A glutamine in a surface loop marks this site on the target, a bacterial transcriptional regulator of the Rrf2 family. Beside it lies a helical surface made largely of small or nonpolar side chains. The binder was a nanobody, numbered here sequentially along its chain rather than by an antibody scheme. All structures and binding outcomes were computed from models, not measured.

Target sequence: MKLSAKARYAVRILLDLAVYQGQGPVRTADISEHTGVSVRFIEQILKPLKTAQLVESTRGASGGYVLAAKPEDISLAAIIRLIEGNLCLTHCCEDPKVCHRSPTCRSHRAWVRVTQVMEAELEGISIKDLQDDTIPGTAHGCAC

Starting nanobody: EVQLVESGGGLVQAGGSLRLSCVASGIDIRYHLLAWYRQPPGNERDWVATILSKYKAYADSVKGRFTVSRDNAKNTLYLQMNSLEPEDTATYYCWDYQYDIWGQGTLVTVSS

In silico complex, binder last:
């Protein structure tokens, strides 16, 4: 199980815009420099973020992107659902009808429970928490 | 198979309230970006409100007056409209981002 590059980079982009919030629009070239994500890929990711009203664009010589939502209101769960469509660990969690055993399947119930715990944790982590570096129970993380 | 159906529109006096519903079939709305748009007579369709997970966003013209919500058990999106003004007169549409589908719309008329 791995999050897509698109989902991971969407988090980086939103975090970068949160860090520069109040300093004016951030150009895609500057987002690229800050995040290590190519300009082309940033532009692909910005489309769904703009559609979700998480970011706004401005035009002109001083143009770029700004965060349109408060960092504390943007959960990891919301970002992943926007990019991936769901948080399900298995196909039968996503659509119970793909497995006609799912109503009585003991292993199915286990995967549904684990998915629910994961969803709750992801809903509880915001861009604000990443910005403040305040996620509990982590001593040393990935350098991402 | 995937369908959105709006209801709850009608004629209301300025200052009044209405609640619009959008019933979804063939999809599970918990996981989708959903939005309300409106098209005033003779004008283009304008964004009104968005819901994604617990995140909600509103157009400036409706902030503080409109509330978007959903009922996962009924697979239904809602728009609660309070303190209605004549400028809110429009056909209101719900939209699903993932399937890029629209409902048929429900007409709201606000009289002065």

At the start, the target's loop glutamine, Q53, lay against the binder's framework residue W47 and its CDR2 residues T50, Y55 and A57. The target's helical T51 and L82 met the binder's L33 in CDR1 and Y97 in CDR3.

Grafting Y97→K onto the starting nanobody was predicted to loosen its grip greatly. The CDR3 tyrosine had rested against the target's T51 and L82, and with lysine the model could not place the binder reliably. A flexible, charged chain is probably a poor substitute for a broad ring on this uncharged patch.

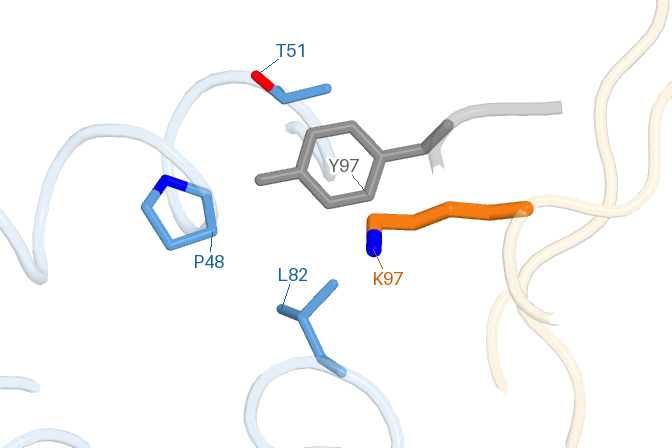
The binder's Y97→K edit is shown near the target's P48, T51 and L82, with the old side chain gray, the new one orange and target residues blue. Here and below, any dashes link polar atoms that lie close in one sampled model; the discussion ignores those that don't recur across predictions.

Compared with the starting nanobody, the R30→E variant was predicted to be about as good a binder. The CDR1 arginine had only grazed the target's R81, and glutamate found no lasting partner. Reversing a charge near an arginine might look useful, but this position seemed too peripheral to matter, and R30 stayed.

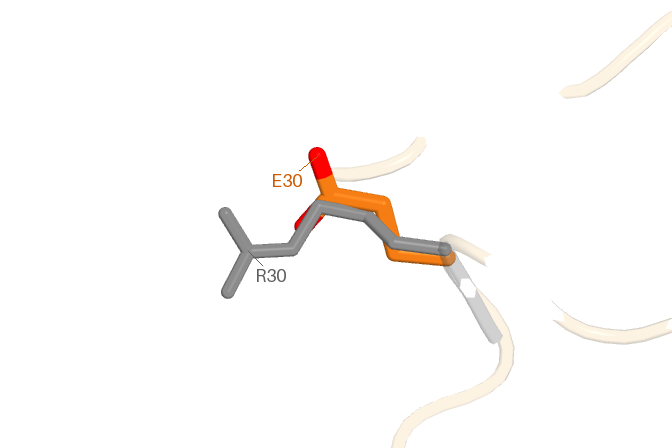
The binder's R30→E edit is shown with no target residue near enough to be drawn.

With Y55→H on the binder, predicted binding went up from the starting level. Like tyrosine, this CDR2 histidine hydrogen-bonded to the backbone of the target's Q53 and lay against Q53, L54 and A69. The differences came nearby: the binder's K54 reached the target's D73, while the binder's S53 lost its contact with the target's A78 and its hydrogen bond to R81. The smaller ring may have let CDR2 settle more comfortably, although the contacts alone do not establish why. This became the best design so far, and H55 was carried forward.

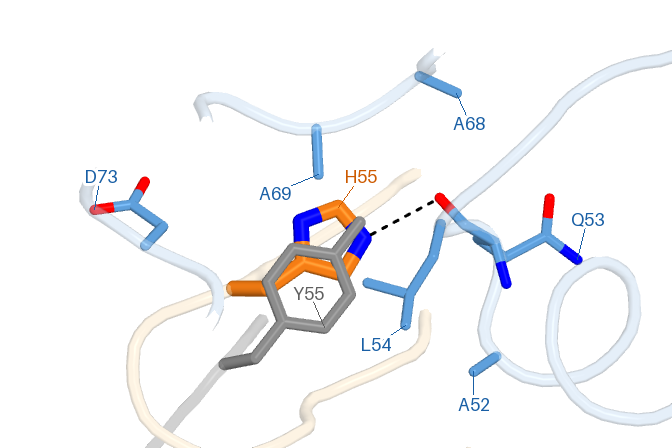
The binder's Y55→H edit is shown among the target's A52, Q53, L54, A68, A69 and D73.

The modelled grip of the A57→D variant loosened sharply relative to the H55 design. Alanine in CDR2 had sat against the target's Q53, whereas aspartate left the complex without a dependable arrangement. The space around the glutamine probably could not accommodate a larger, charged group, which is costly to strip of water.

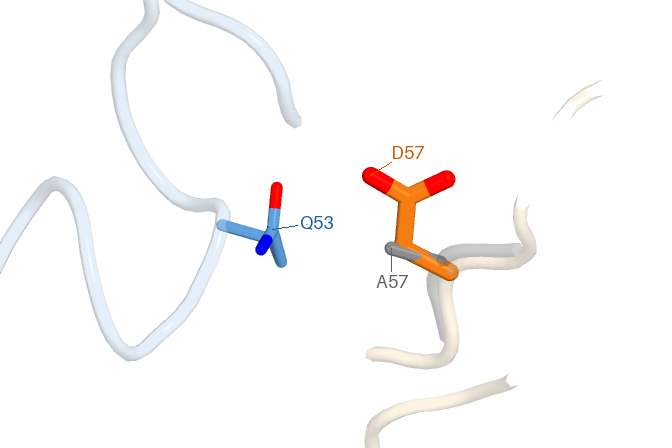
The binder's A57→D edit is shown beside the target's Q53.

Tried again, now alongside H55, Y97→K sank predicted affinity far below that of the best design so far. This time lysine did lie against the target's T51 and L82, as tyrosine had. Touching the same residues was not enough, perhaps because a thin chain covers less surface than a ring and brings a charge with no partner.

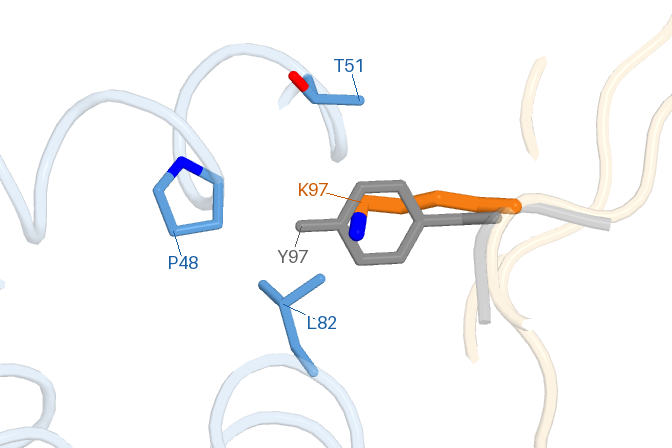
The binder's Y97→K edit, in the H55 design, is shown near the target's P48, T51 and L82.

When Y97→H was made, recognition of the target was predicted to deteriorate. Histidine only brushed the target's T51 and L82, where tyrosine had nestled against them. The loss was milder than with lysine, suggesting that a ring helps but that this one was too small or polar. Y97 stayed.

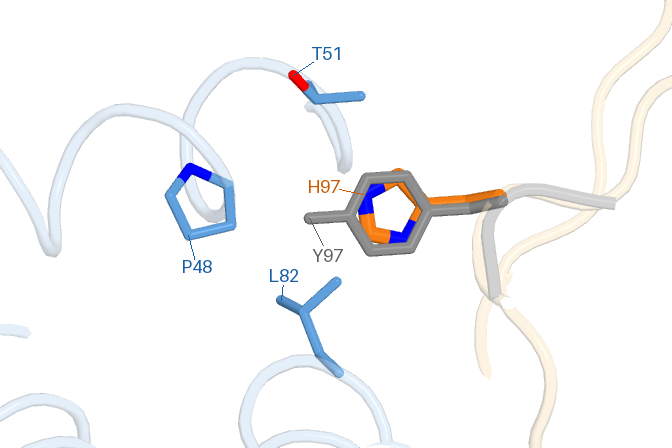
The binder's Y97→H edit is shown near the target's P48, T51 and L82.

Grafting L52→E onto the best design so far greatly loosened its computed grip. The CDR2 leucine had leaned on the target's helical A78, and the glutamate variant yielded no trustworthy binding geometry. A carboxylate probably fits badly against a nonpolar surface that offers nothing to offset its charge.

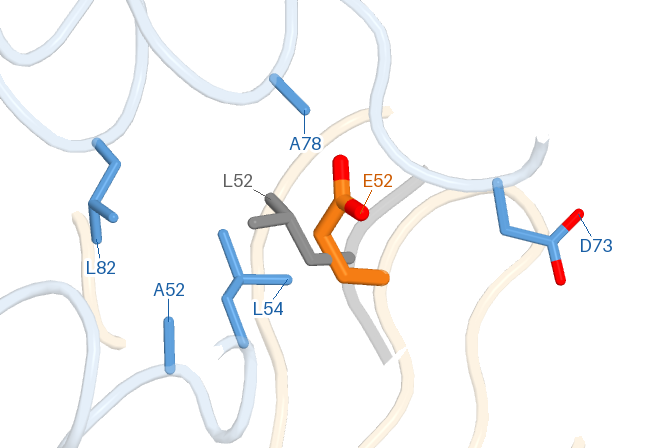
The binder's L52→E edit is shown among the target's A52, L54, D73, A78 and L82.

Against the best design so far, the L33→F variant was predicted to be a much weaker binder. Leucine in CDR1 had fitted against the target's T51 and A52. Phenylalanine kept both and reached the target's L82, but the binder's T50 parted from the target's Q53. The bulkier ring may have gained its local contact by wedging the neighbouring surfaces apart.

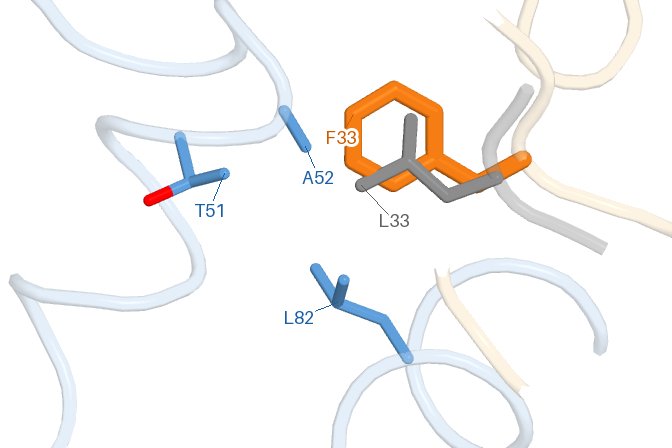
The binder's L33→F edit is shown against the target's T51, A52 and L82.

With L33→I on the binder, predicted binding fell steeply. Isoleucine met the target's L82 instead of T51 and A52. The binder's L52 picked up the target's L54, but the binder's H55 no longer rested on the target's Q53, nor its W95 on the target's T51. Isoleucine matches leucine in size but branches closer to the backbone, so shape appeared to matter here as well as hydrophobicity. L33 was retained.

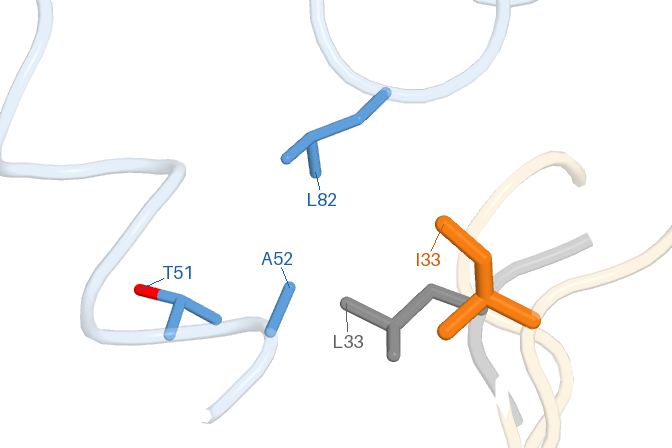
The binder's L33→I edit is shown against the target's T51, A52 and L82.

The predicted grip of the S53→R variant loosened greatly. The CDR2 serine had hydrogen-bonded to the target's E123. Arginine lay against that glutamate and formed a salt bridge with it, while the binder's L52 gained the target's L54. These attractive-looking contacts do not explain the loss, though the cost of fitting and immobilising a long side chain may have outweighed them.

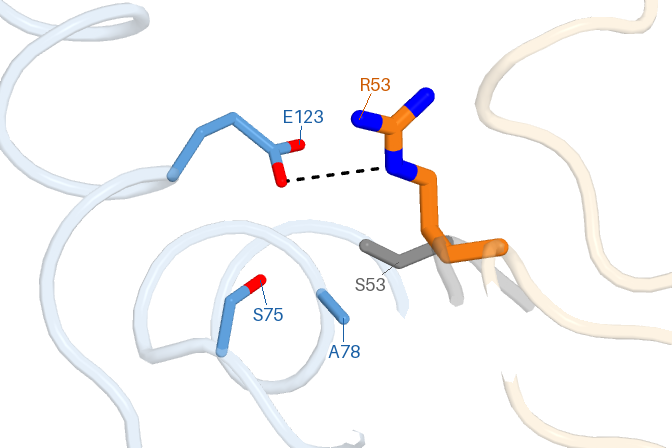
The binder's S53→R edit is shown near the target's S75, A78 and E123.

The A57→G variant's predicted affinity sank below that of the best design so far. Removing the methyl group left this position with no consistent contact, where alanine had touched the target's Q53. Glycine also makes a backbone more flexible. Together with the aspartate result, this suggested a snug space suited to a small nonpolar side chain.

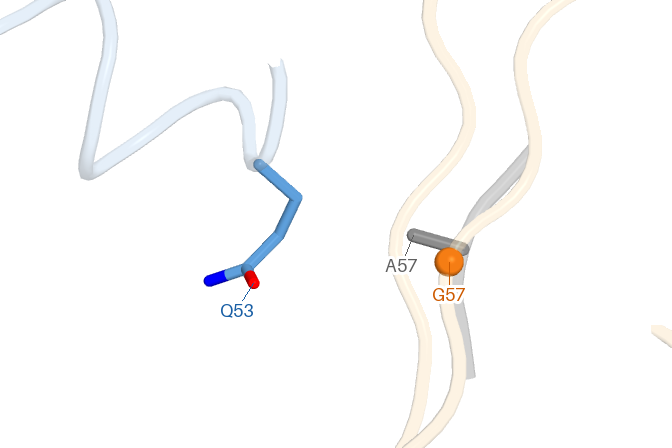
The binder's A57→G edit is shown beside the target's Q53.

Once S53→Y was made, modelled recognition of the target deteriorated. Tyrosine lay against the target's S75 and E123 but gave up serine's hydrogen bond to E123. Elsewhere, the binder's L52 reached the target's L54, and its H55 gained a hydrogen bond to the backbone of the target's A52. As with arginine, new contacts brought no benefit, hinting that bulk here shifted CDR2 unfavorably. S53 stayed.

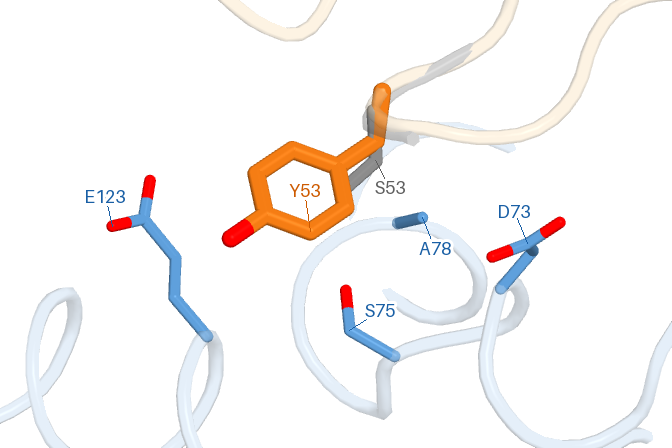
The binder's S53→Y edit is shown near the target's D73, S75, A78 and E123.

Grafting Y31→V onto the best design so far left its predicted grip essentially unchanged. The CDR1 tyrosine had touched the target's R81 and E119, and valine kept only R81. The ring's extra reach apparently contributed little, but removing it offered no advantage, so Y31 remained.

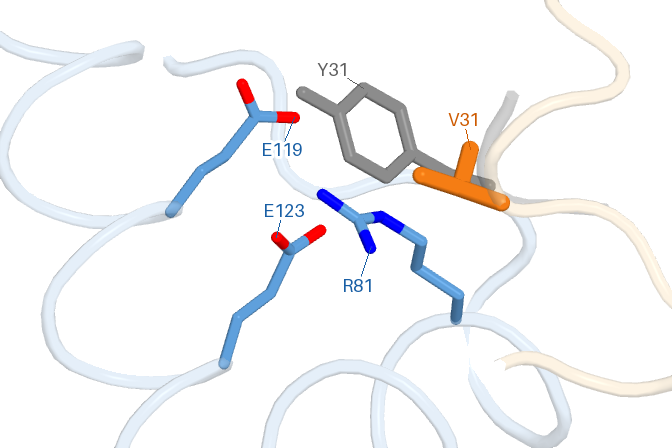
The binder's Y31→V edit is shown near the target's R81, E119 and E123.

Compared with the best design so far, the L52→Y variant was predicted to be the stronger binder. Leucine had contacted the target's A78, while tyrosine lay against both A78 and L82 and hydrogen-bonded to their backbone. The binder's S53 lost its hydrogen bond to the target's E123, apparently an affordable trade. Unlike glutamate, tyrosine can cover a nonpolar surface while offering an uncharged polar tip, which probably suited this helix. The design carrying Y52 and H55 became the best so far.

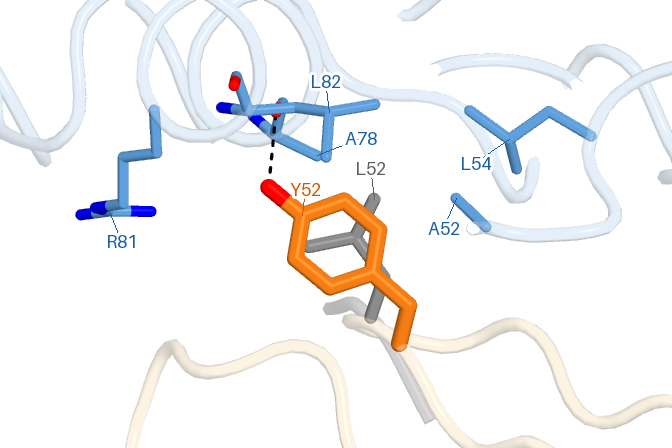
The binder's L52→Y edit is shown among the target's A52, L54, A78, R81 and L82.

With L33→F on this updated binder, predicted binding again dropped steeply. Phenylalanine kept the target's A52 and reached A78 and L82, but left T51. The binder's Y52 lost both its packing and its hydrogen bond with the target's L82, and the binder's H55 stopped resting on the target's Q53. The ring seemed to compete with Y52 for the same surface, again disturbing its neighbours.

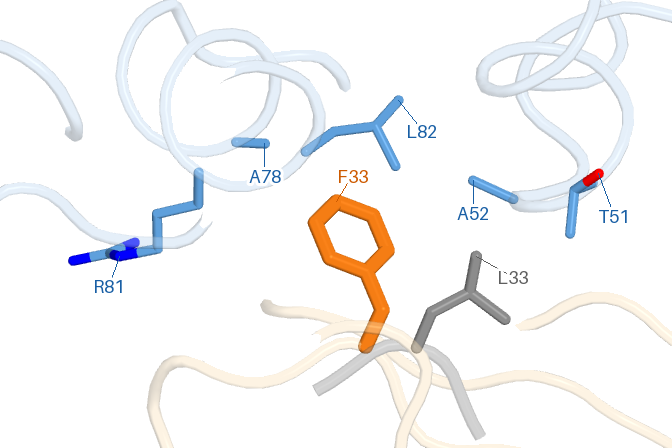
The binder's L33→F edit, in the Y52 design, is shown among the target's T51, A52, A78, R81 and L82.

The modelled grip of the K54→R variant neither tightened nor loosened appreciably. Both side chains at this CDR2 position touched the target's D73, and arginine added a hydrogen bond to the backbone of the target's E72. Either positive residue seemed acceptable beside this acidic patch, and K54 was kept.

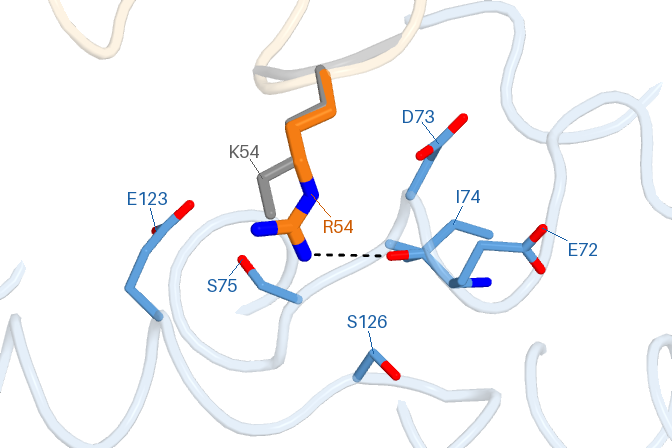
The binder's K54→R edit is shown near the target's E72, D73, I74, S75, E123 and S126.

The best design overall carried L52→Y + Y55→H. It was predicted to bind better than the starting nanobody, and its interface was modelled with confidence.

Final nanobody: EVQLVESGGGLVQAGGSLRLSCVASGIDIRYHLLAWYRQPPGNERDWVATIYSKHKAYADSVKGRFTVSRDNAKNTLYLQMNSLEPEDTATYYCWDYQYDIWGQGTLVTVSS

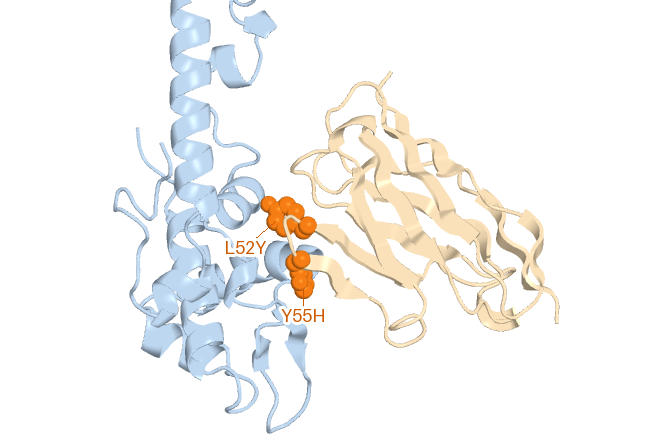
The whole final complex is shown with the target pale blue, the binder pale orange and the changed side chains, Y52 and H55, as orange spheres.

For this target, the predictions favored a closely fitted, mostly uncharged core. Around the target's Q53, they favored histidine at binder position 55 and alanine at 57, alongside the binder's W47 and T50, which were never varied. Across the target's T51, A52, A78 and L82, they favored leucine at binder position 33, a broad tyrosine ring at 97, and a tyrosine at 52 that could both cover the helix and hydrogen-bond to its backbone. Binder position 53 did best with a small serine, while 30, 31 and 54 tolerated the substitutions tried. The edits to avoid, by these predictions, were charges at binder positions 52, 57 and 97, a smaller ring at 97, glycine at 57, bulk at 53, and a larger or differently branched side chain at 33, even when the edit created new contacts.